User: I'm studying a nanobody modelled against an archaeal protein, a phosphotyrosine protein phosphatase I domain. What is the target, and where does the binder sit? Residues are numbered sequentially along each chain.
Target sequence: MNILFVCKWNRFRSKVAEAIFNKINKNPRYKAQSCGFLPGLEISRDIIKAAKESGFPISKKQQGIDFKLLMWSDIIVIVADDIPKEMFERIHQINSKKVIFLGIKDVFGADTEKRKNTIKLIKENMEQLIGKI
Starting nanobody: QVQLQESGGGLVQAGGSLRLSCAASGTIFSIYSMGWYRQAPGKERELVAGINTRGRPTYADSVKSRFTISRDNAKNTVYLQMNSLKPEDTAVYYCAALLVGPGLSLYWGQGTQVTVSS

Here is the predicted structure of the unmutated complex.
């Protein structure tokens, strides 16, 4: 069972979702990757710091959504709130598999506390996701 | 705005081969990832093969080693070479173009029928 976490840039929300899922998931049949919908910005040091201090270190590897990831995935989790609605419809057409929406807002600037709060919210969503799958 | 036109479908005996082509117009082809989907009667459309902008392919397990996707950016064309065809490969095959970027960039061809007789 392959889970693809998607946000806009694959620099924060989807990277953190992947890291949290991998840390708390106990079922070895589930595997996770993450990607961005648009060309990504570089992952800033404040994002890496906030993730590490929250206990969920992330790598700097980024990727865009493509046919390889769509073919690999069984479940698509749209972490972000800022992907246009028509793009969700197009993702569903490309991949007829389950799509889950979390609606989590991005964090702009070097606001470490806001990033840590968002990481906590993502963690709560990953705990709920694991209980459902 | 973007037009995709498939060709090369038809009737073929089991064990035979076909080569599908998809010609693209109305866009810069080289910036698109290209894919082939198929849809058998009463089934959902499934992704069969994809090729990224750098020419790296991926395949569904059901067609791996039998099908080969390739692209020719000079001719704005993506190909699907289908070898060792089976009756279960019978479907309408659709070309798809995907660009991940600002705005929606997913386009479909009209489809080409592939029928594999036993």
């Amino acid at each position: 069972m392959n889970i693809l976490f998607v946000c806009k840039w694959n620099r924060f929300r989807s990277k953190v979702a992947e890291a949290i899922f991998n840390k708390i998931n106990k079922n070895p049949r589930y595997k996770a990757q993450s990607c961005g919908f648009l060309p990504g910005l570089e992952i800033s040091r404040d994002i890496i710091k906030a993730a590490k201090e929250s206990g969920f270190p992330i790598s700097k590897k980024q990727q865009g959504i493509d046919f390889k990831l769509l073919m690999w995935s069984d479940i698509i989790v749209i972490v972000a709130d800022d992907i246009p609605k028509e793009m969700f419809e197009r993702i569903h057409q490309i991949n007829s598999k389950k799509v889950i929406f979390l609606g989590i807002k991005d964090v702009f600037g070097a606001d470490t506390e806001k990033r840590k709060n968002t990481i906590k919210l993502i963690k709560e969503n990953m705990e709920q996701l694991i209980g459902k799958i | 705005q973007v037009q995709l036109q498939e060709s090369g479908g038809g009737l073929v005996q089991a064990g035979g081969s076909l080569r599908l082509s998809c010609a693209a117009s109305g866009t810069i082809f080289s910036i698109y990832s290209m894919g082939w989907y198929r849809q058998a009667p009463g089934k959902e459309r499934e992704l069969v093969a994809g090729i990224n902008t750098r020419g790296r392919p991926t395949y569904a397990d059901s067609v791996k080693s039998r099908f080969t996707i390739s692209r020719d950016n000079a001719k704005n064309t993506v190909y699907l070479q289908m070898n060792s065809l089976k009756p279960e490969d019978t479907a309408v095959y659709y070309c798809a173009a995907l660009l991940v970027g600002p705005g929606l960039s997913l386009y479909w061809g009209q489809g080409t029928q592939v029928t594999v007789s036993s």

Model: The target belongs to a family known for removing phosphate from tyrosines. The site combines two helical stretches, F67 to M71 and E86 to I94, with loops around K8, F37 to P39 and G64 to D66. It is largely greasy, with charges at its edges: K8, K68 and R90 are positive, D66 and E86 negative. In the starting model, binder residues S33, Y37, L47 and L98 all pack against target F67. CDR3 covers the rest: V100 meets F37 and I65, L104 meets M87 and R90, and L106 meets I94. Every structure and every binding effect discussed here is computed; none has been measured.

User: Up, down or flat: how does the G50->D + G101->A + L106->M variant affect predicted binding?

Model: Down. G50, in CDR2, lightly touches target F67 and M71; G101, in CDR3, brushes F37 and L38; L106 packs on I94. The model gives no reliable placement for the replacements. One plausible reason is that D50 brings a charge to a greasy patch. The edits are dropped.

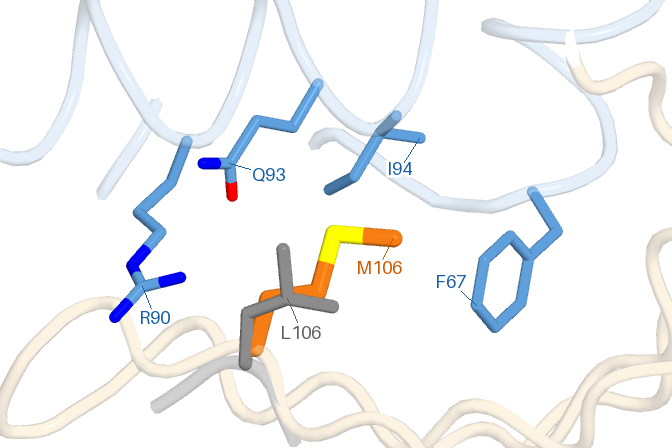
L106->M laid onto the earlier design's pose, with the old side chain in gray, the new one in orange and target residues F67, R90, Q93 and I94 in blue. Only one of the repeated predictions is pictured each time, with dashes for its possible hydrogen bonds; the text counts only contacts that most of the models share.

User: From the same starting design, is predicted binding gained or reduced with P102->Y + L106->V?

Model: Reduced. Both residues are in CDR3: P102 only grazes target L38, while L106 packs on I94. Valine stays greasy but is shorter, and tyrosine is much larger than proline. With no dependable pose for the variant, the contacts don't say which edit matters. The start remains the best design so far.

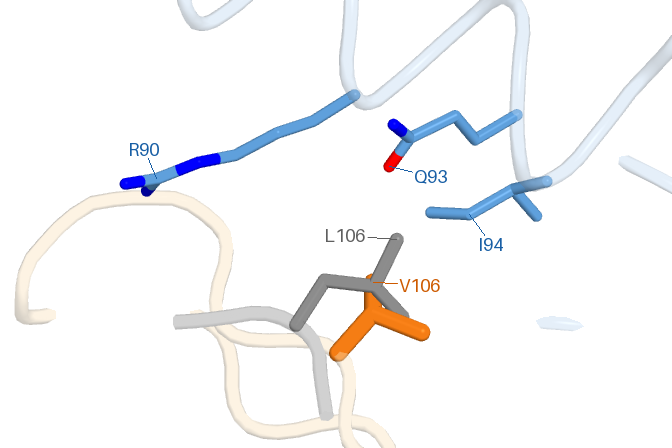
L106->V beside target residues R90, Q93 and I94.

User: Does the L104->R + L106->Y variant hold on to the target more tightly, as modelled?

Model: Seemingly not; its predicted grip loosens. L104 packs on target M87 and R90, and L106 on I94. R104 would put a positive charge near the positive R90, a likely source of repulsion, though Y106 changes at the same time and the new contacts can't be trusted. Neither edit is kept.

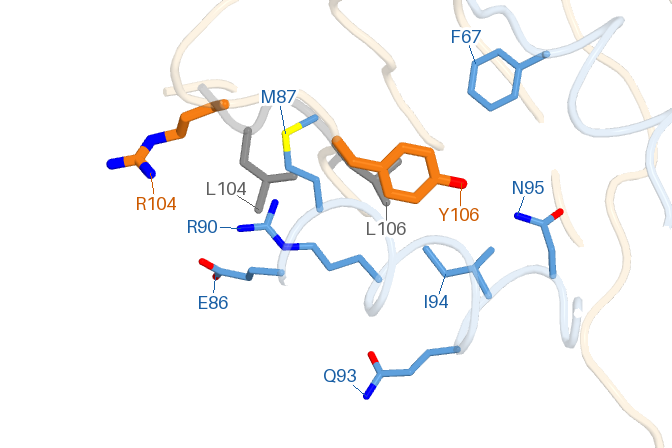
L104->R and L106->Y near target residues M87, R90 and I94.

User: Up, down or flat: predicted binding after S33->T + T58->N + L98->F?

Model: Down, and by a large margin. S33 in CDR1 packs on target F67, T58 in CDR2 on K68 and M71, and L98 in CDR3 on D66 and F67. The variant has no reliable modelled contacts. Phenylalanine is bulkier than leucine and may not fit beside F67, but three contact residues change at once, so the blame can't be assigned. The best design so far is unchanged.

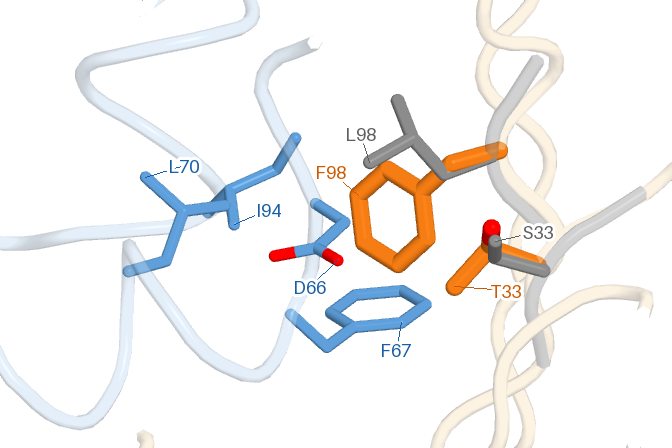
L98->F and S33->T laid onto the earlier design's pose, near target residues D66, F67, L70 and I94.

User: Does M34->W + V100->M + G101->F make the predicted association less stable?

Model: Yes, it is predicted to become less stable. M34 in CDR1 lightly touches target F67, V100 packs on F37 and I65, and G101 grazes F37 and L38. The model can't place the new side chains with confidence. Two large aromatics replacing smaller residues may simply crowd the interface. The edits go no further.

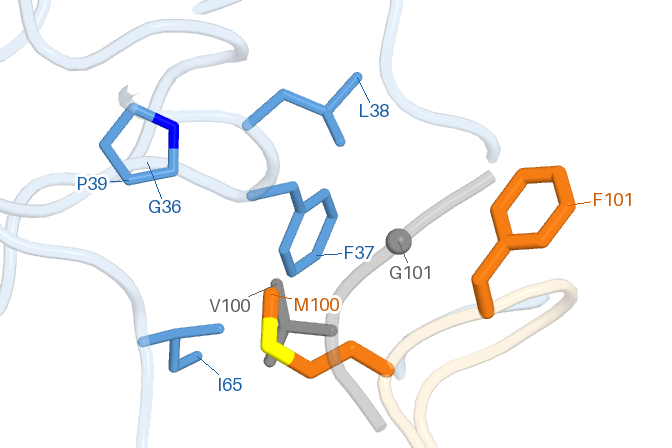
V100->M and G101->F near target residues F37, L38 and I65.

User: Still on the starting design, how does the T58->A + V100->L + L106->V variant affect predicted binding: up, down or flat?

Model: Up. A58 keeps its packing on target K68 but gives up M71. L100 holds F37 and I65 and adds G64, while V106 keeps I94 and adds R90. The longer leucine probably fills the pocket by I65 better, though the gain belongs to the three edits together. All three are carried forward in the new best design so far.

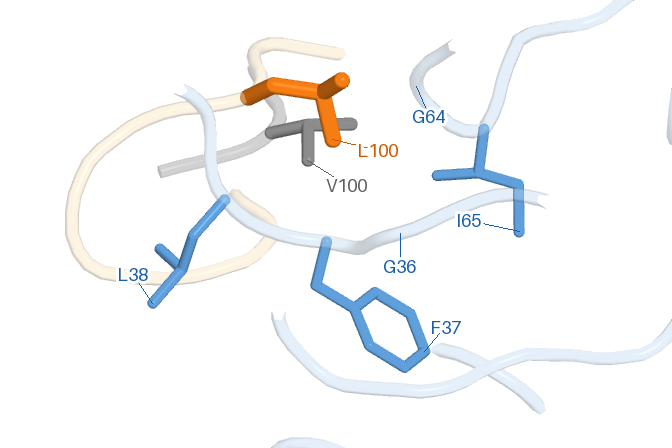
V100->L near target residues F37, G64 and I65.

User: On that design, is predicted binding gained or reduced with L98->F + P102->R + G103->I?

Model: Reduced, and greatly. L98 packs on target D66 and F67, P102 lightly touches L38, and G103 lightly touches L38 and M87. No trustworthy pose shows where the replacements go. R102 would set a charge beside greasy L38, which may cost binding, but the other edits could matter as much. All three are discarded.

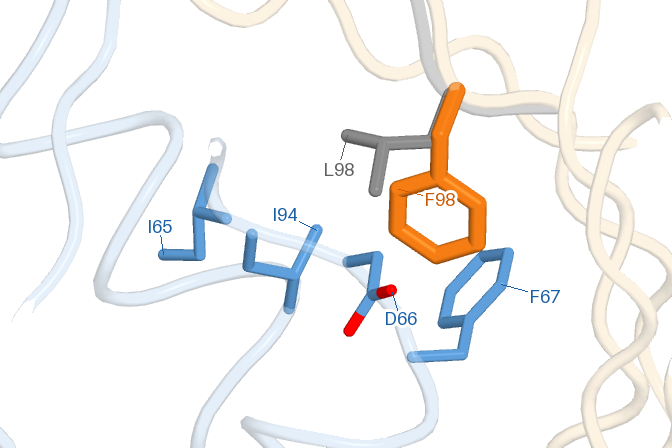
L98->F laid onto the earlier design's pose, near target residues I65, D66, F67 and I94.

User: Does the R56->S + A96->T variant hold on to the target more tightly in the prediction?

Model: Seemingly yes. R56, in CDR2, sits close to target K68, positive near positive; S56 makes no steady contact, so the likely benefit is relief from repulsion. In CDR3, T96 now packs on F67, which A96 only grazed. Nearby, P102 packs on L38, L104 reaches I65, and the backbone of G103 hydrogen-bonds to R90. The two edits share the credit and join the best design so far.

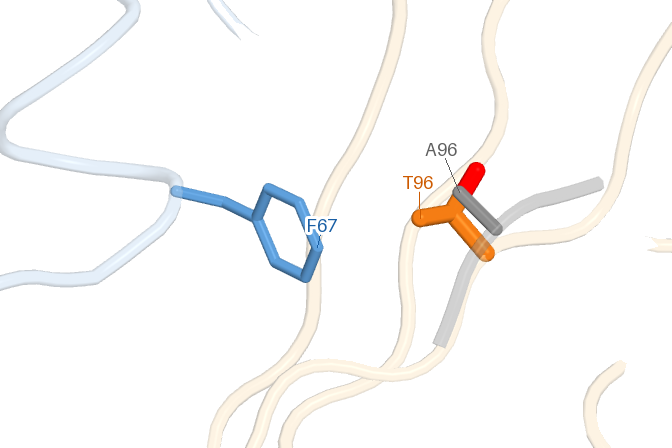
A96->T beside target residue F67.

User: Up, down or flat: predicted binding after T96->F + L98->F + S105->G?

Model: Down, by a large margin. T96 packs on target F67, L98 on D66 and F67, and S105 just touches R90. The modelled contacts of the variant are unreliable. Two phenylalanines arriving together next to F67 may be too much bulk for that spot, though S105->G isn't ruled out. The previous best stands.

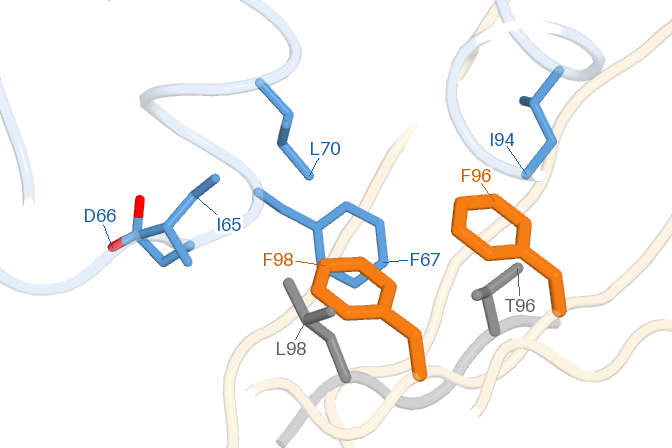
L98->F and T96->F near target residues D66, F67, L70 and I94.

User: Does Y59->F + P102->I + G103->P make the predicted association less stable?

Model: No, it is predicted to become more stable. I102 packs on target K8, L38, P84 and M87, where P102 had only L38. P103 packs on P84, E86, M87 and R90, replacing G103's backbone hydrogen bond to R90. F59, in CDR2, grazes M71 just as Y59 did. L98 loses D66 and L100 loses F37, but the broader greasy cover at the CDR3 tip probably outweighs that. All three edits are carried forward.

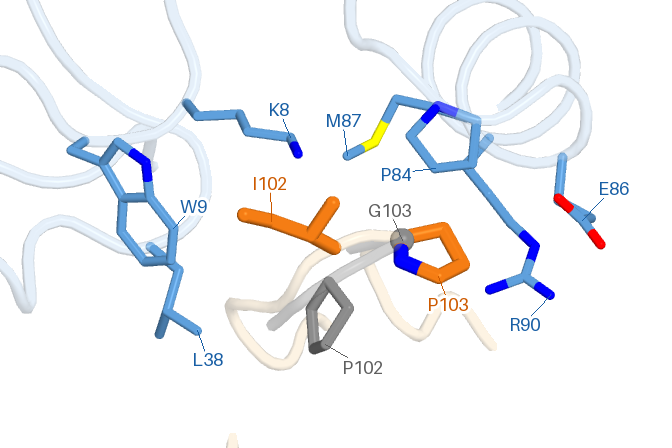
P102->I and G103->P near target residues K8, L38, P84, E86, M87 and R90.

User: With those in place, how does the G35->K + T96->L variant affect predicted binding: up, down or flat?

Model: Down, strongly. G35, in CDR1, and T96 both lightly touch target F67 in the best design so far. The variant yields no dependable contacts. Lysine puts a long, charged chain where glycine had none, a plausible cause of trouble, but T96->L may contribute. Neither is kept.

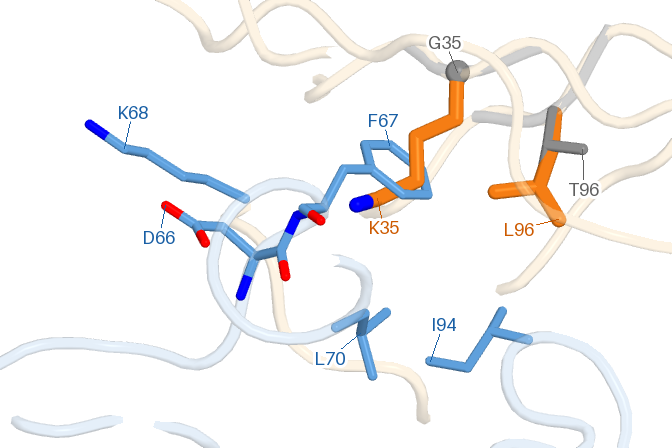
T96->L and G35->K laid onto the earlier design's pose, near target residues D66, F67, K68 and L70.

User: Is predicted binding gained or reduced with L100->F + P103->A + L104->V?

Model: Reduced, by a wide margin. F100 packs on target F37, I65 and I94, yet A103 merely grazes M87 where P103 packed on P84, E86, M87 and R90. V104 trades I65 for R90 and keeps its backbone hydrogen bond to R90. Y37 also loses F67, and G101 loses a backbone-to-backbone hydrogen bond with F37. Alanine's smaller side chain probably explains the lost cover at 103, but not necessarily the whole drop. The best design so far is unchanged.

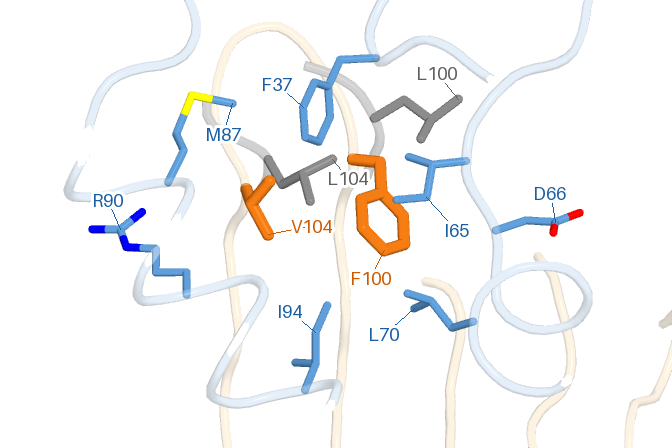
L100->F and L104->V near target residues F37, I65, M87, R90 and I94.

User: Does the F59->R + L100->W variant hold on to the target more tightly, as predicted?

Model: Seemingly not; its modelled grip loosens. R59 still only grazes target M71. W100 packs on I65, D66, F67 and I94, more than L100's G64 and I65, but G101 loses its backbone bond with F37, and P103 loses P84 and M87. The large tryptophan may be shifting the rest of the loop. Both edits are dropped.

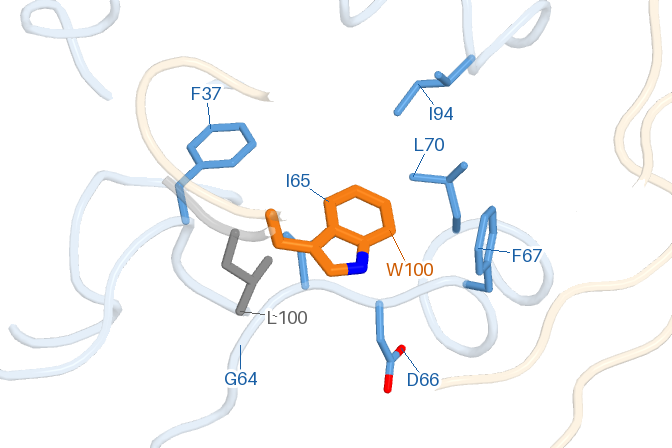
L100->W near target residues I65, D66, F67 and I94.

User: Up, down or flat: predicted binding after A58->T + L100->V + V106->L, which restores the starting residues at all three positions?

Model: Down, and by a lot. T58 still packs on target K68. V100 keeps I65 but loses G64, and L106 gains F67 but loses R90 and Q93. I102 gives up K8 and L38, and G101 its backbone bond with F37; new contacts to E86 and E89, plus a backbone bond from L104 to M87, don't compensate. Shorter V100 probably fills its pocket less well. A58, L100 and V106 stay, supported as a set rather than singly.

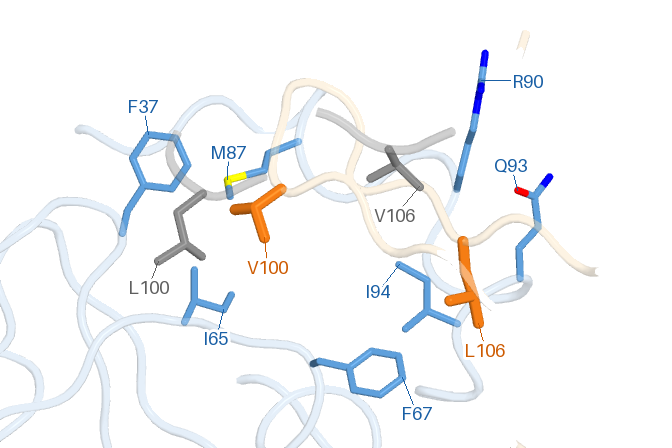
L100->V and V106->L near target residues I65, F67, R90, Q93 and I94.

User: Does G35->E + G101->R + L104->I make the predicted association less stable?

Model: Yes, far less stable by prediction. G35 lies near target F67, G101 shares a backbone-to-backbone hydrogen bond with F37, and L104 packs on F37, I65 and M87 while its backbone bonds to R90. The variant's contacts can't be modelled reliably. Replacing two glycines with large charged residues likely disturbs a close fit. Nothing is carried forward.

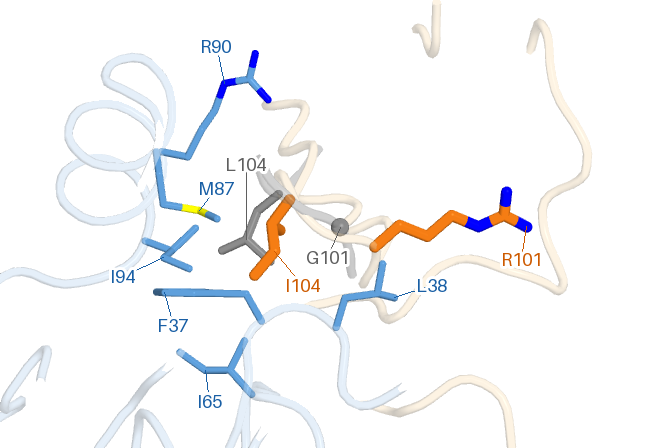
L104->I and G101->R laid onto the earlier design's pose, near target residues F37, L38, I65, M87 and R90.

User: How does the T96->E + G101->R variant affect predicted binding: up, down or flat?

Model: Down, again by a large margin. T96 lightly touches target F67, and G101 makes its backbone bond with F37. No trustworthy pose shows what replaces these contacts. Both edits put charge beside greasy aromatic residues, a likely penalty, but their effects can't be separated. The best design so far holds.

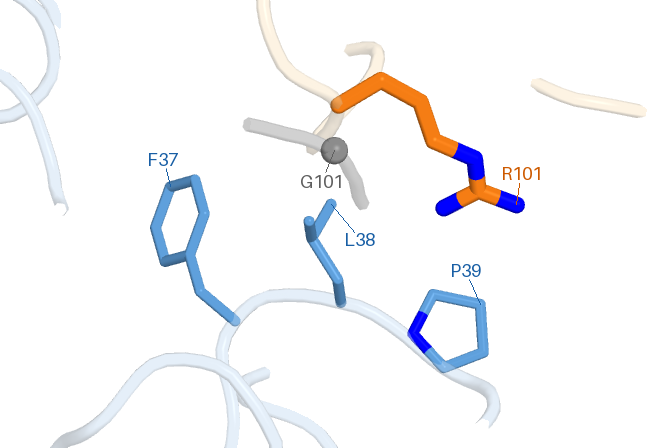
G101->R near target residues F37, L38 and P39.

User: Is predicted binding gained or reduced with S33->D + A58->T + G101->S?

Model: Reduced, heavily. S33 packs on target F67, A58 on K68, and G101 bonds through its backbone to F37. The new contacts are uncertain. D33 would place a negative charge against F67 and near the negative D66, which is probably unfavorable, though the other two edits may also hurt. All three are set aside.

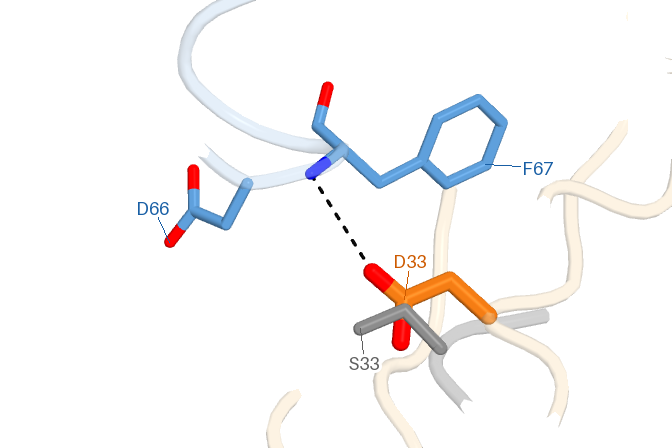
S33->D near target residues D66 and F67.

User: Does the L100->V + L104->Y variant hold on to the target more tightly in the model?

Model: Seemingly not; its predicted grip loosens greatly. V100 packs on target F37 and I65 but loses G64. Y104 keeps F37, M87 and the backbone bond to R90, and packs on R90 while losing I65. E44 gains S96, but I102 loses K8, P84 and M87. The bulkier, more polar tyrosine may be displacing its neighbors. Neither edit is kept.

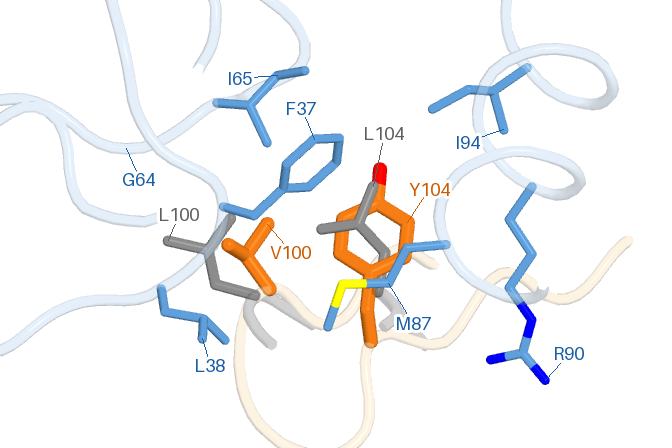
L104->Y and L100->V near target residues F37, G64, I65, M87 and R90.

User: So which design is the overall best, and how does it compare with the start?

Model: It is the one carrying R56->S, T58->A, Y59->F, A96->T, V100->L, P102->I, G103->P and L106->V, and its predicted binding is far better than the start's.
Final nanobody: QVQLQESGGGLVQAGGSLRLSCAASGTIFSIYSMGWYRQAPGKERELVAGINTRGSPAFADSVKSRFTISRDNAKNTVYLQMNSLKPEDTAVYYCTALLLGIPLSVYWGQGTQVTVSS

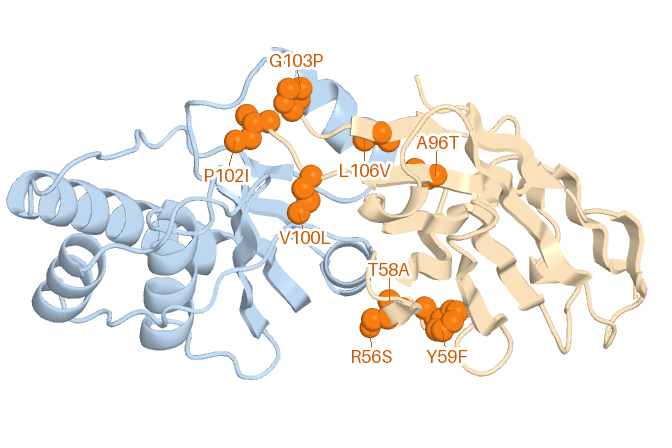
The whole final complex, target in pale blue and binder in pale orange, with the side chains that differ from the start as orange spheres.

User: What does this target want from a binder?

Model: The predictions favor a greasy CDR3 shaped closely to the site. Leucine suits 98, against target F67, and 104, against F37, I65 and M87; every replacement tried at either is predicted to weaken binding, though always alongside other edits. Leucine also does best at 100, by G64 and I65, where valine, methionine, phenylalanine and tryptophan all appear in weaker variants. Isoleucine at 102 and proline at 103 cover K8, L38, P84, E86, M87 and R90, and were gained together. Valine at 106 works alongside A58 and L100, but not in the variant with Y102.

Small residues matter too. G101, paired with F37's backbone, is best left as glycine, and G35 should not become a charged residue. S33 and T96 suit the area around F67 better than the larger or charged replacements tried. Near K68, the predictions favor avoiding positive charge, as the R56->S pair suggests, and an arginine facing R90 looks equally unwise. Since no edit was tested alone, these are preferences for combinations, and only experiments can show whether any of these designs binds.